Scientist: What surface does this nanobody cover on its target, a phosphopantetheine binding protein from Actinomycetes?

The target sequence is: MWDEQFEELLRRYLPFLSPEDPIEGDTRLRDFGLDSLGMVELLAQLEAAYDVRFVDDALTLETFETPDVLWKTLQSFK

The starting nanobody is: QVQLVESGGALVQPGGSLRLSCAASGFTFSFSIMRWYRQAPGKEREWVAGILLSRNRPSYEDSVKGRFTISRDDARNTVYLQMNSLKPEDTAVYYCAKTTIDEDLNFKTYWGQGTQVTVSS

In silico complex, binder last:
């Protein structure tokens, strides 16, 4: 389960998701408007907010497929 | 072809200042994370500062906050690292790096060749 900060950041990059709709752990982020620019910006903002640096192995489209994968990846950096 | 060229490294006395440049070519500058790393002899490369170009949002490693400032010049496709109050511990080769997503939707990180900064009394 992710925190409120993660959810606020994520919603900024999902323009096709209604504010009333929940973000589910298996929500396919690119289906809701996460594009190439959004992924780069989200990466940088997560790095700043959680004081982490994504390593090369984590820099994949799979990492940004769903909130569950992205959150687990963030937590692996402590 | 993406190329990053660092310059501005020099020998400087403790307390001095130095500005590093990272000139970028072969890509659209505005859609990247630009970063500075450094590596001292016998040590692992460490992150120093970064800037999210689309938002003009800088970030810094704790030991350089207040002393180093990252900035950019879009017209010249160049990122700068202004280093003030330099200490012997800042001695390292400084590398510029660019993280972006290519047109095949793959993340890529490009590295420059590095520029030597030496701080000694």
């Amino acid at each position: 389960m992710w925190d409120e900060q993660f959810e606020e950041l994520l919603r900024r990059y999902l323009p096709f998701l209604s504010p009333e709709d929940p973000i589910e752990g298996d929500t396919r982020l690119r289906d809701f408007g996460l594009d190439s620019l959004g992924m780069v910006e989200l990466l940088a903002q997560l790095e700043a907010a959680y004081d982490v640096r994504f390593v090369d192995d984590a820099l994949t489209l799979e990492t940004f497929e769903t909130p569950d994968v992205l959150w687990k990846t963030l937590q692996s950096f402590k | 072809q993406v190329q990053l060229v660092e310059s501005g490294g020099a020998l400087v006395q403790p307390g001095g200042s130095l500005r590093l440049s990272c000139a970028a070519s072969g890509f659209t500058f505005s859609f990247s994370i630009m970063r500075w790393y450094r590596q001292a002899p016998g040590k692992e490369r460490e992150w120093v500062a970064g800037i999210l170009l689309s938002r003009n949002r800088p970030s810094y490693e704790d030991s350089v906050k207040g002393r180093f400032t990252i900035s950019r010049d879009d017209a010249r496709n160049t990122v700068y690292l202004q280093m003030n109050s330099l200490k012997p511990e800042d001695t390292a080769v400084y590398y510029c790096a660019k993280t972006t997503i290519d047109e095949d939707l793959n993340f890529k990180t490009y590295w420059g060749q590095g520029t030597q900064v030496t701080v000694s009394s």

Colleague: It covers a mostly helical surface. The target's Leu37, Met39, Val40, Leu43, Leu59, Leu61 and Phe64 offer hydrophobic contacts, while Glu41, Gln45 and Glu47 offer polar ones. The structures are models, and every effect on binding is predicted from them rather than measured. Numbering runs sequentially along each chain, without an antibody scheme.

Scientist: Each mutant is built on the best nanobody so far, the parent sequence, and compared with it. Does serine 54 to asparagine with isoleucine 101 to serine leave affinity intact?

Colleague: No, predicted affinity drops sharply. In the parent sequence, Ser54 in CDR2 hydrogen-bonds to target Glu41, and Ile101 in CDR3 rests against target Ser36, Met39 and Val40. A small polar serine probably covers that patch poorly, but the mutant has no reliable bound model, and either substitution could be responsible.

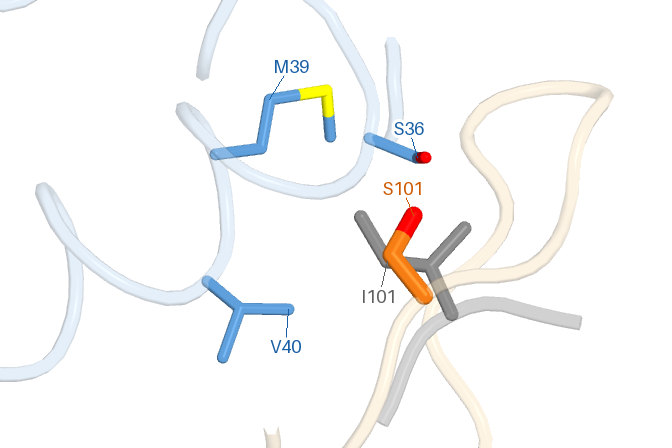
Isoleucine 101 to serine, with the old side chain gray, the new one orange, and target Ser36, Met39 and Val40 blue. Throughout, dashed lines are the polar contacts of just the one model drawn; the text follows the consensus of the predictions, so the two can differ.

Scientist: I only have budget for improvements. Does leucine 52 to valine with arginine 55 to tryptophan qualify?

Colleague: It doesn't; predicted binding goes down. In CDR2, Leu52 lies against target Glu41 and Ala44, and Arg55 forms a salt bridge with that glutamate. The new contacts are uncertain, but valine has less reach and tryptophan cannot supply the charge.

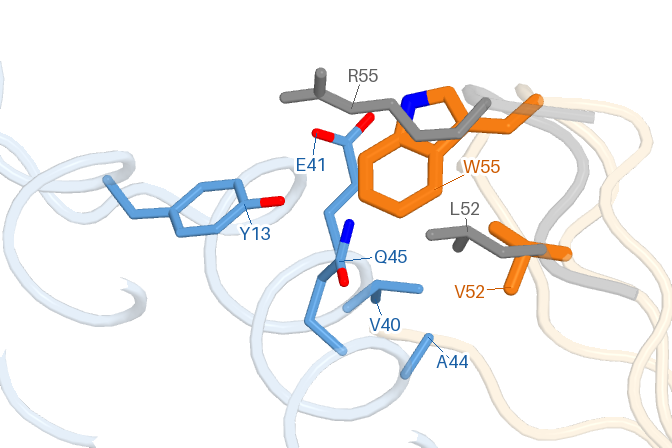
Arginine 55 to tryptophan and leucine 52 to valine, near target Glu41 and Ala44.

Scientist: What does arginine 57 to threonine with isoleucine 101 to histidine do to affinity?

Colleague: It reduces it, by prediction. The binder's Arg57, in CDR2, hydrogen-bonds to target Gln45. Threonine may fall short of that partner, and histidine may be too polar for Ile101's patch, though the mutant's placement is unresolved.

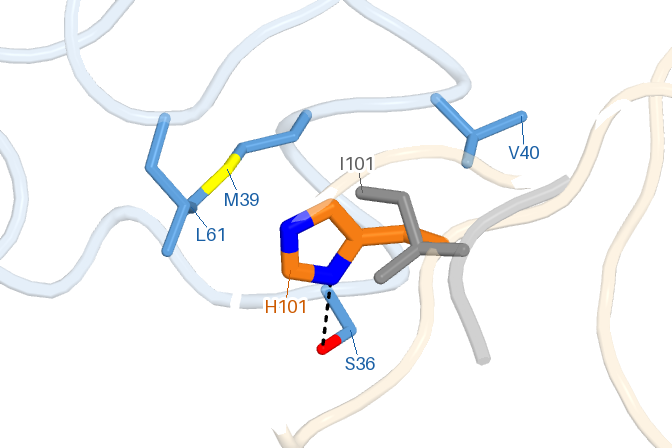
Isoleucine 101 to histidine, with target Ser36, Met39, Val40 and Leu61.

Scientist: If I drop the mutant combining isoleucine 33 to methionine, serine 54 to asparagine and isoleucine 101 to tyrosine, do I miss a better binder?

Colleague: No, drop it; computed binding declines steeply. Ile33 in CDR1 normally meets target Val40, Leu43 and Ala44. Reshaping both isoleucines around target Val40 while disturbing Ser54's hydrogen bond could spoil the fit, but there is no dependable structure to confirm that.

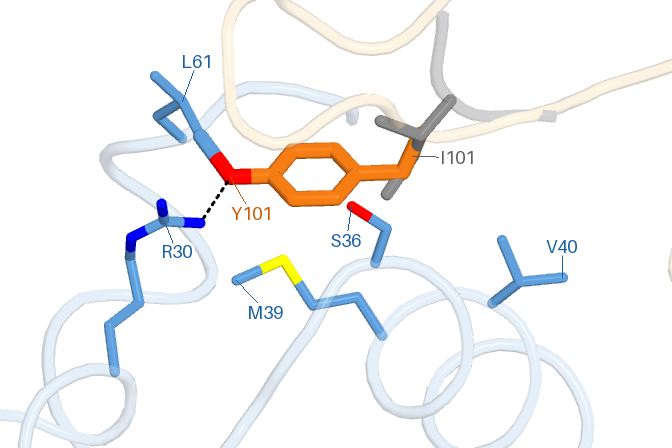
Isoleucine 101 to tyrosine, with target Arg30, Ser36, Met39, Val40 and Leu61.

Scientist: Is it correct that leucine 52 to glutamate outperforms the parent sequence?

Colleague: No, it is predicted to underperform. This lone substitution shows that position 52 matters. Its geometry is uncertain, but replacing a hydrophobic contact with a negative charge beside target Glu41 plausibly causes repulsion.

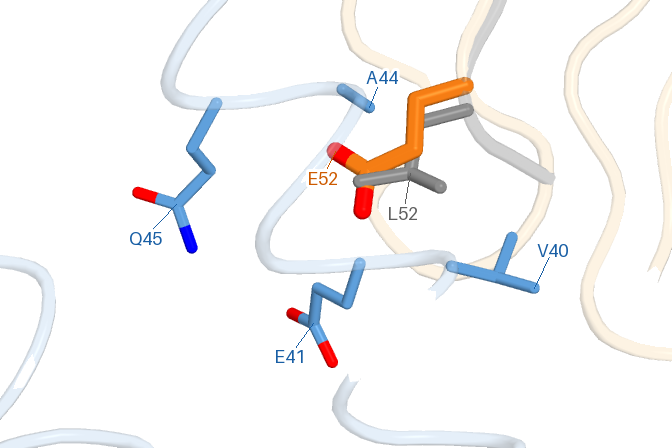
Leucine 52 to glutamate, with target Val40, Glu41, Ala44 and Gln45.

Scientist: Does affinity survive serine 54 to threonine, arginine 55 to aspartate and arginine 57 to serine together?

Colleague: No, modelled affinity drops. These alter CDR2's polar links to target Glu41 and Gln45, and no clear binding arrangement emerges. Aspartate turns an attractive charge pair into like charges, a likely cost that cannot be separated from the others.

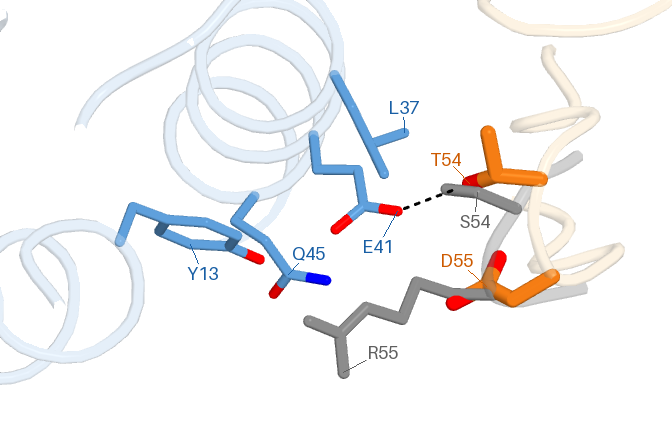
Serine 54 to threonine and arginine 55 to aspartate, near target Glu41 and Gln45.

Scientist: Does serine 54 to glycine with isoleucine 101 to valine earn a place in my budget?

Colleague: It doesn't; expected binding goes down. Glycine lacks a hydroxyl to offer target Glu41, and valine brings one carbon fewer to the patch around target Val40. Without a trustworthy complex, I can't say which trim matters.

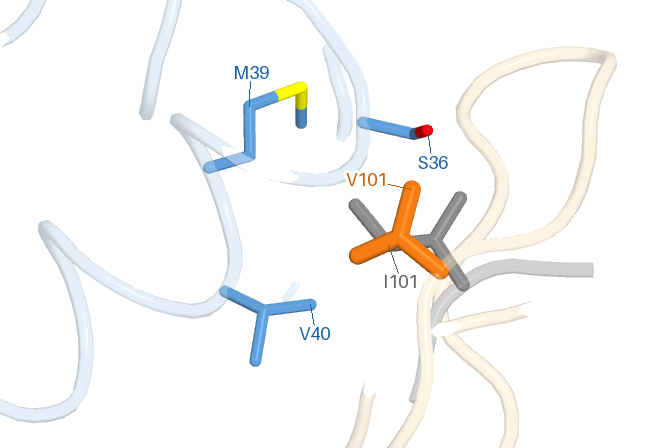
Isoleucine 101 to valine, with target Ser36, Met39 and Val40.

Scientist: What happens to affinity with serine 32 to isoleucine and arginine 55 to tyrosine?

Colleague: It is predicted to fall a long way. Ser32 in CDR1 only grazes target Val40, and isoleucine might crowd the loop. Tyrosine gives up the salt bridge to target Glu41. Where either new side chain settles is unclear.

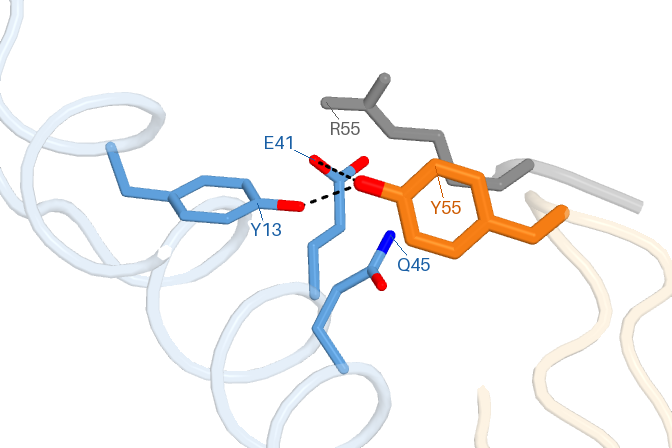
Arginine 55 to tyrosine, with target Tyr13, Glu41 and Gln45.

Scientist: I'm tempted to skip the combination of arginine 35 to lysine, arginine 55 to tyrosine and leucine 105 to threonine. Would I miss anything?

Colleague: No, predicted binding declines greatly. Arg35 in CDR1 forms a salt bridge with target Glu47, and Leu105 in CDR3 contacts target Leu61. Shorter replacements may weaken both while Arg55's bridge disappears, although the model is too uncertain to show it.

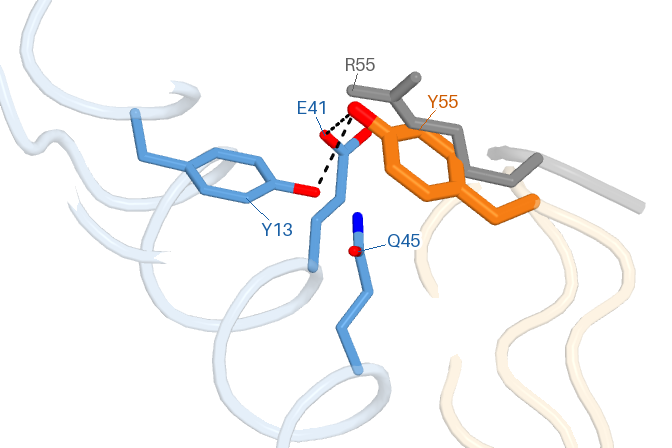
Arginine 55 to tyrosine in this mutant, beside target Tyr13, Glu41 and Gln45.

Scientist: Is it fair to say that leucine 52 to tyrosine, threonine 100 to leucine and phenylalanine 107 to tryptophan together beat the parent sequence?

Colleague: No, they are predicted to underperform badly. In CDR3, Thr100 only brushes target Val40, whereas Phe107 nestles among target Leu43, Leu59, Thr60 and Phe64. Every replacement is larger, so crowding somewhere is plausible, but with no settled placement none can be singled out.

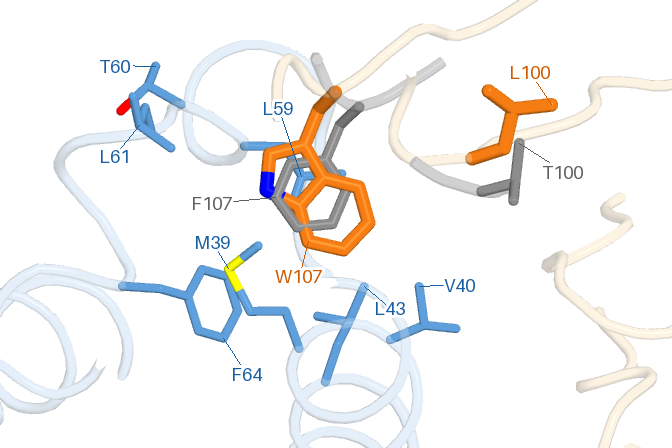
Phenylalanine 107 to tryptophan and threonine 100 to leucine, near target Val40, Leu43, Leu59 and Phe64.

Scientist: Does isoleucine 101 to glycine leave affinity intact?

Colleague: No, computed affinity drops sharply. Removing just this side chain leaves no convincing bound arrangement, which suggests that its cover of target Ser36, Met39 and Val40 anchors the interface.

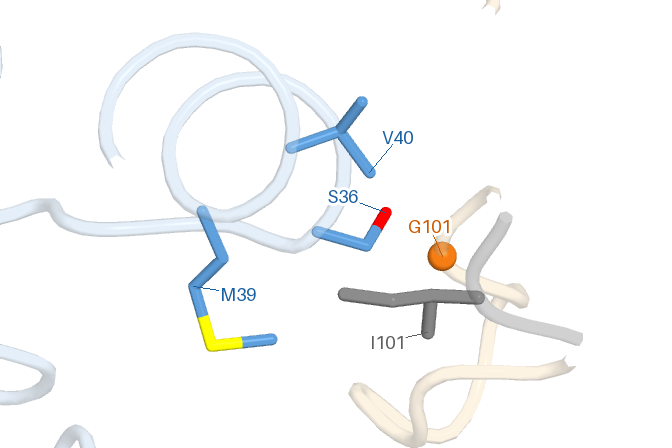
Isoleucine 101 to glycine, with target Ser36, Met39 and Val40.

Scientist: Does arginine 57 to lysine qualify as an improvement?

Colleague: It doesn't; predicted binding is about flat, so the starting nanobody remains the parent sequence. Lysine keeps the charge but loses the hydrogen bond, only skimming target Gln45 and Ala48. That bond apparently contributes little.

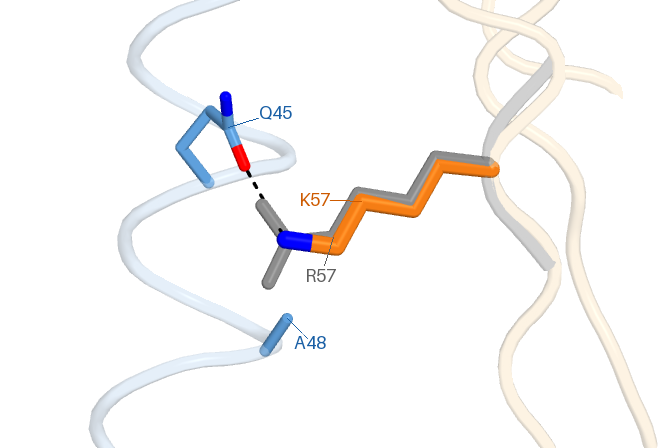
Arginine 57 to lysine, with target Gln45 and Ala48.

Scientist: What does arginine 57 to glutamate with threonine 99 to isoleucine do to affinity?

Colleague: It raises predicted affinity, and both join the parent sequence. Glu57 still hydrogen-bonds to target Gln45, whose neutral amide can partner either charge. In CDR3, Thr99 hardly reaches target Leu43 and Leu59, whereas isoleucine sits against Leu59. That hydrophobic contact may help, but neither substitution appears alone.

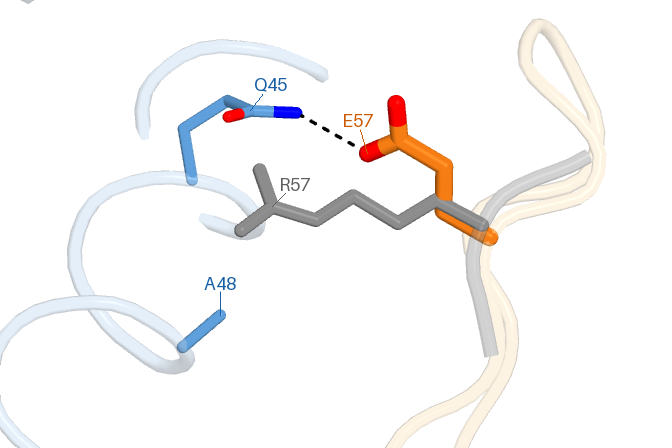
Arginine 57 to glutamate, with target Gln45 and Ala48.

Scientist: Would dropping isoleucine 101 to valine with phenylalanine 107 to serine cost me a better binder?

Colleague: No, modelled binding declines, and the parent sequence stays. Val101 keeps isoleucine's partners. Ser107 hydrogen-bonds to the backbone of target Leu59 but gives up the ring's contacts with Leu59, Thr60 and Phe64, probably a poor trade. The binder's Leu105 also shifts from target Leu61 to Asp35 and Met39, and its Leu52 gains target Val40.

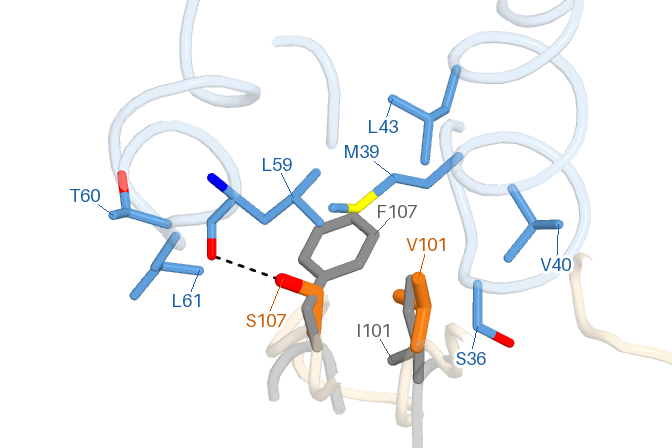
Phenylalanine 107 to serine and isoleucine 101 to valine, near target Met39, Val40, Leu59 and Thr60.

Scientist: Is it correct that aspartate 104 to glycine with phenylalanine 107 to tryptophan outperforms the parent sequence?

Colleague: Yes, in the predictions, and both carry forward. Trp107 keeps target Leu59, Thr60 and Phe64 and adds Met39, Val40 and Leu43, though the binder's Ile99 loses its hold on target Leu59. The larger ring plausibly fills this hydrophobic area better, so its earlier poor showing may reflect its companions. Position 104 in CDR3 has no lasting target contact either way, but glycine could help the loop adjust.

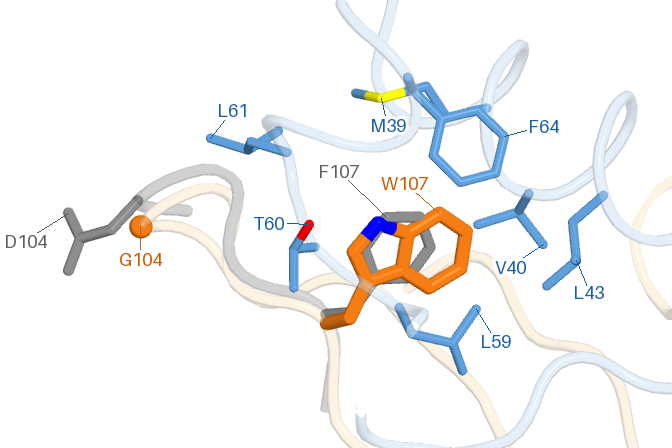
Phenylalanine 107 to tryptophan and aspartate 104 to glycine, near target Met39, Val40, Leu43, Leu59 and Phe64.

Scientist: Do phenylalanine 29 to serine, phenylalanine 31 to asparagine and serine 32 to glycine leave affinity unchanged?

Colleague: No, predicted affinity actually increases, and all three CDR1 substitutions enter the parent sequence. Their own contacts don't explain it. Position 29 has no steady partner, position 32 still just grazes target Val40, and Asn31 loses most of phenylalanine's contact with target Leu37. The effect may be indirect, since the binder's Ile99 regains target Leu59 and its Leu105 reaches target Ser36.

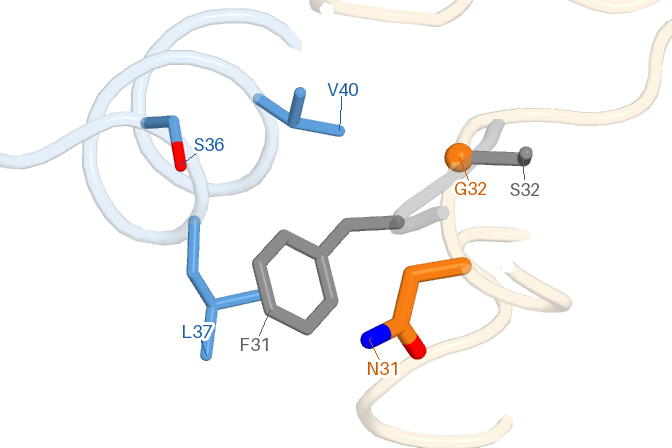
Phenylalanine 31 to asparagine and serine 32 to glycine, with target Ser36, Leu37 and Val40.

Scientist: Does asparagine 31 to phenylalanine qualify for my budget?

Colleague: It qualifies; computed binding goes up, and it is kept. Where asparagine scarcely meets target Leu37, the ring covers Ser36, Leu37 and Val40, probably suiting that largely nonpolar surface. The binder's Ser54 also settles against target Glu41, while its Leu105 leaves target Ser36. The preceding gain therefore likely comes from position 29, position 32 or both.

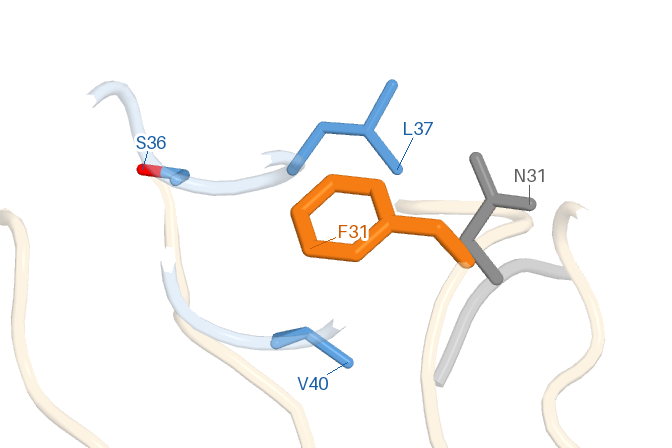
Asparagine 31 to phenylalanine, with target Ser36, Leu37 and Val40.

Scientist: Which design is best overall?

Colleague: That one, predicted to bind far better than the start. It carries phenylalanine 29 to serine, serine 32 to glycine, arginine 57 to glutamate, threonine 99 to isoleucine, aspartate 104 to glycine and phenylalanine 107 to tryptophan.

Its sequence is: QVQLVESGGALVQPGGSLRLSCAASGFTSSFGIMRWYRQAPGKEREWVAGILLSRNEPSYEDSVKGRFTISRDDARNTVYLQMNSLKPEDTAVYYCAKITIDEGLNWKTYWGQGTQVTVSS

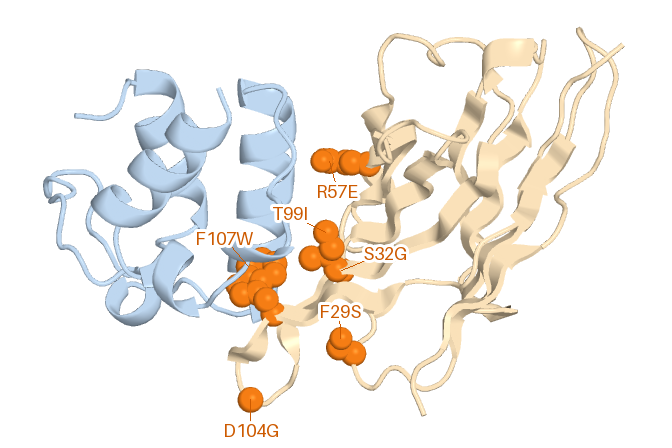
The final complex, with the target pale blue, the binder pale orange and side chains that differ from the start as orange spheres.

Scientist: So what does this target want from a binder?

Colleague: The predictions favor hydrophobic cover around target Val40, supplied by the binder's Phe31, Ile33, Ile101 and Trp107, with Leu52, Ile99 and Leu105 extending it. Single substitutions give the clearest support to a ring at 31 and aliphatic side chains at 52 and 101.

The favored polar contacts pair binder Arg55 and Ser54 with target Glu41, and binder Arg35 with target Glu47. The confidently modelled final interface also has hydrogen bonds from Trp107 to the backbone of target Thr60, and from binder Thr109 to target Asp56. Position 57 accepts long polar side chains of either charge.

The predictions argue against stripping the side chain from 101 or putting an acid at 52. On weaker evidence from combined substitutions, they also discourage losing the positive charge at 55 or the aromatic ring at 107.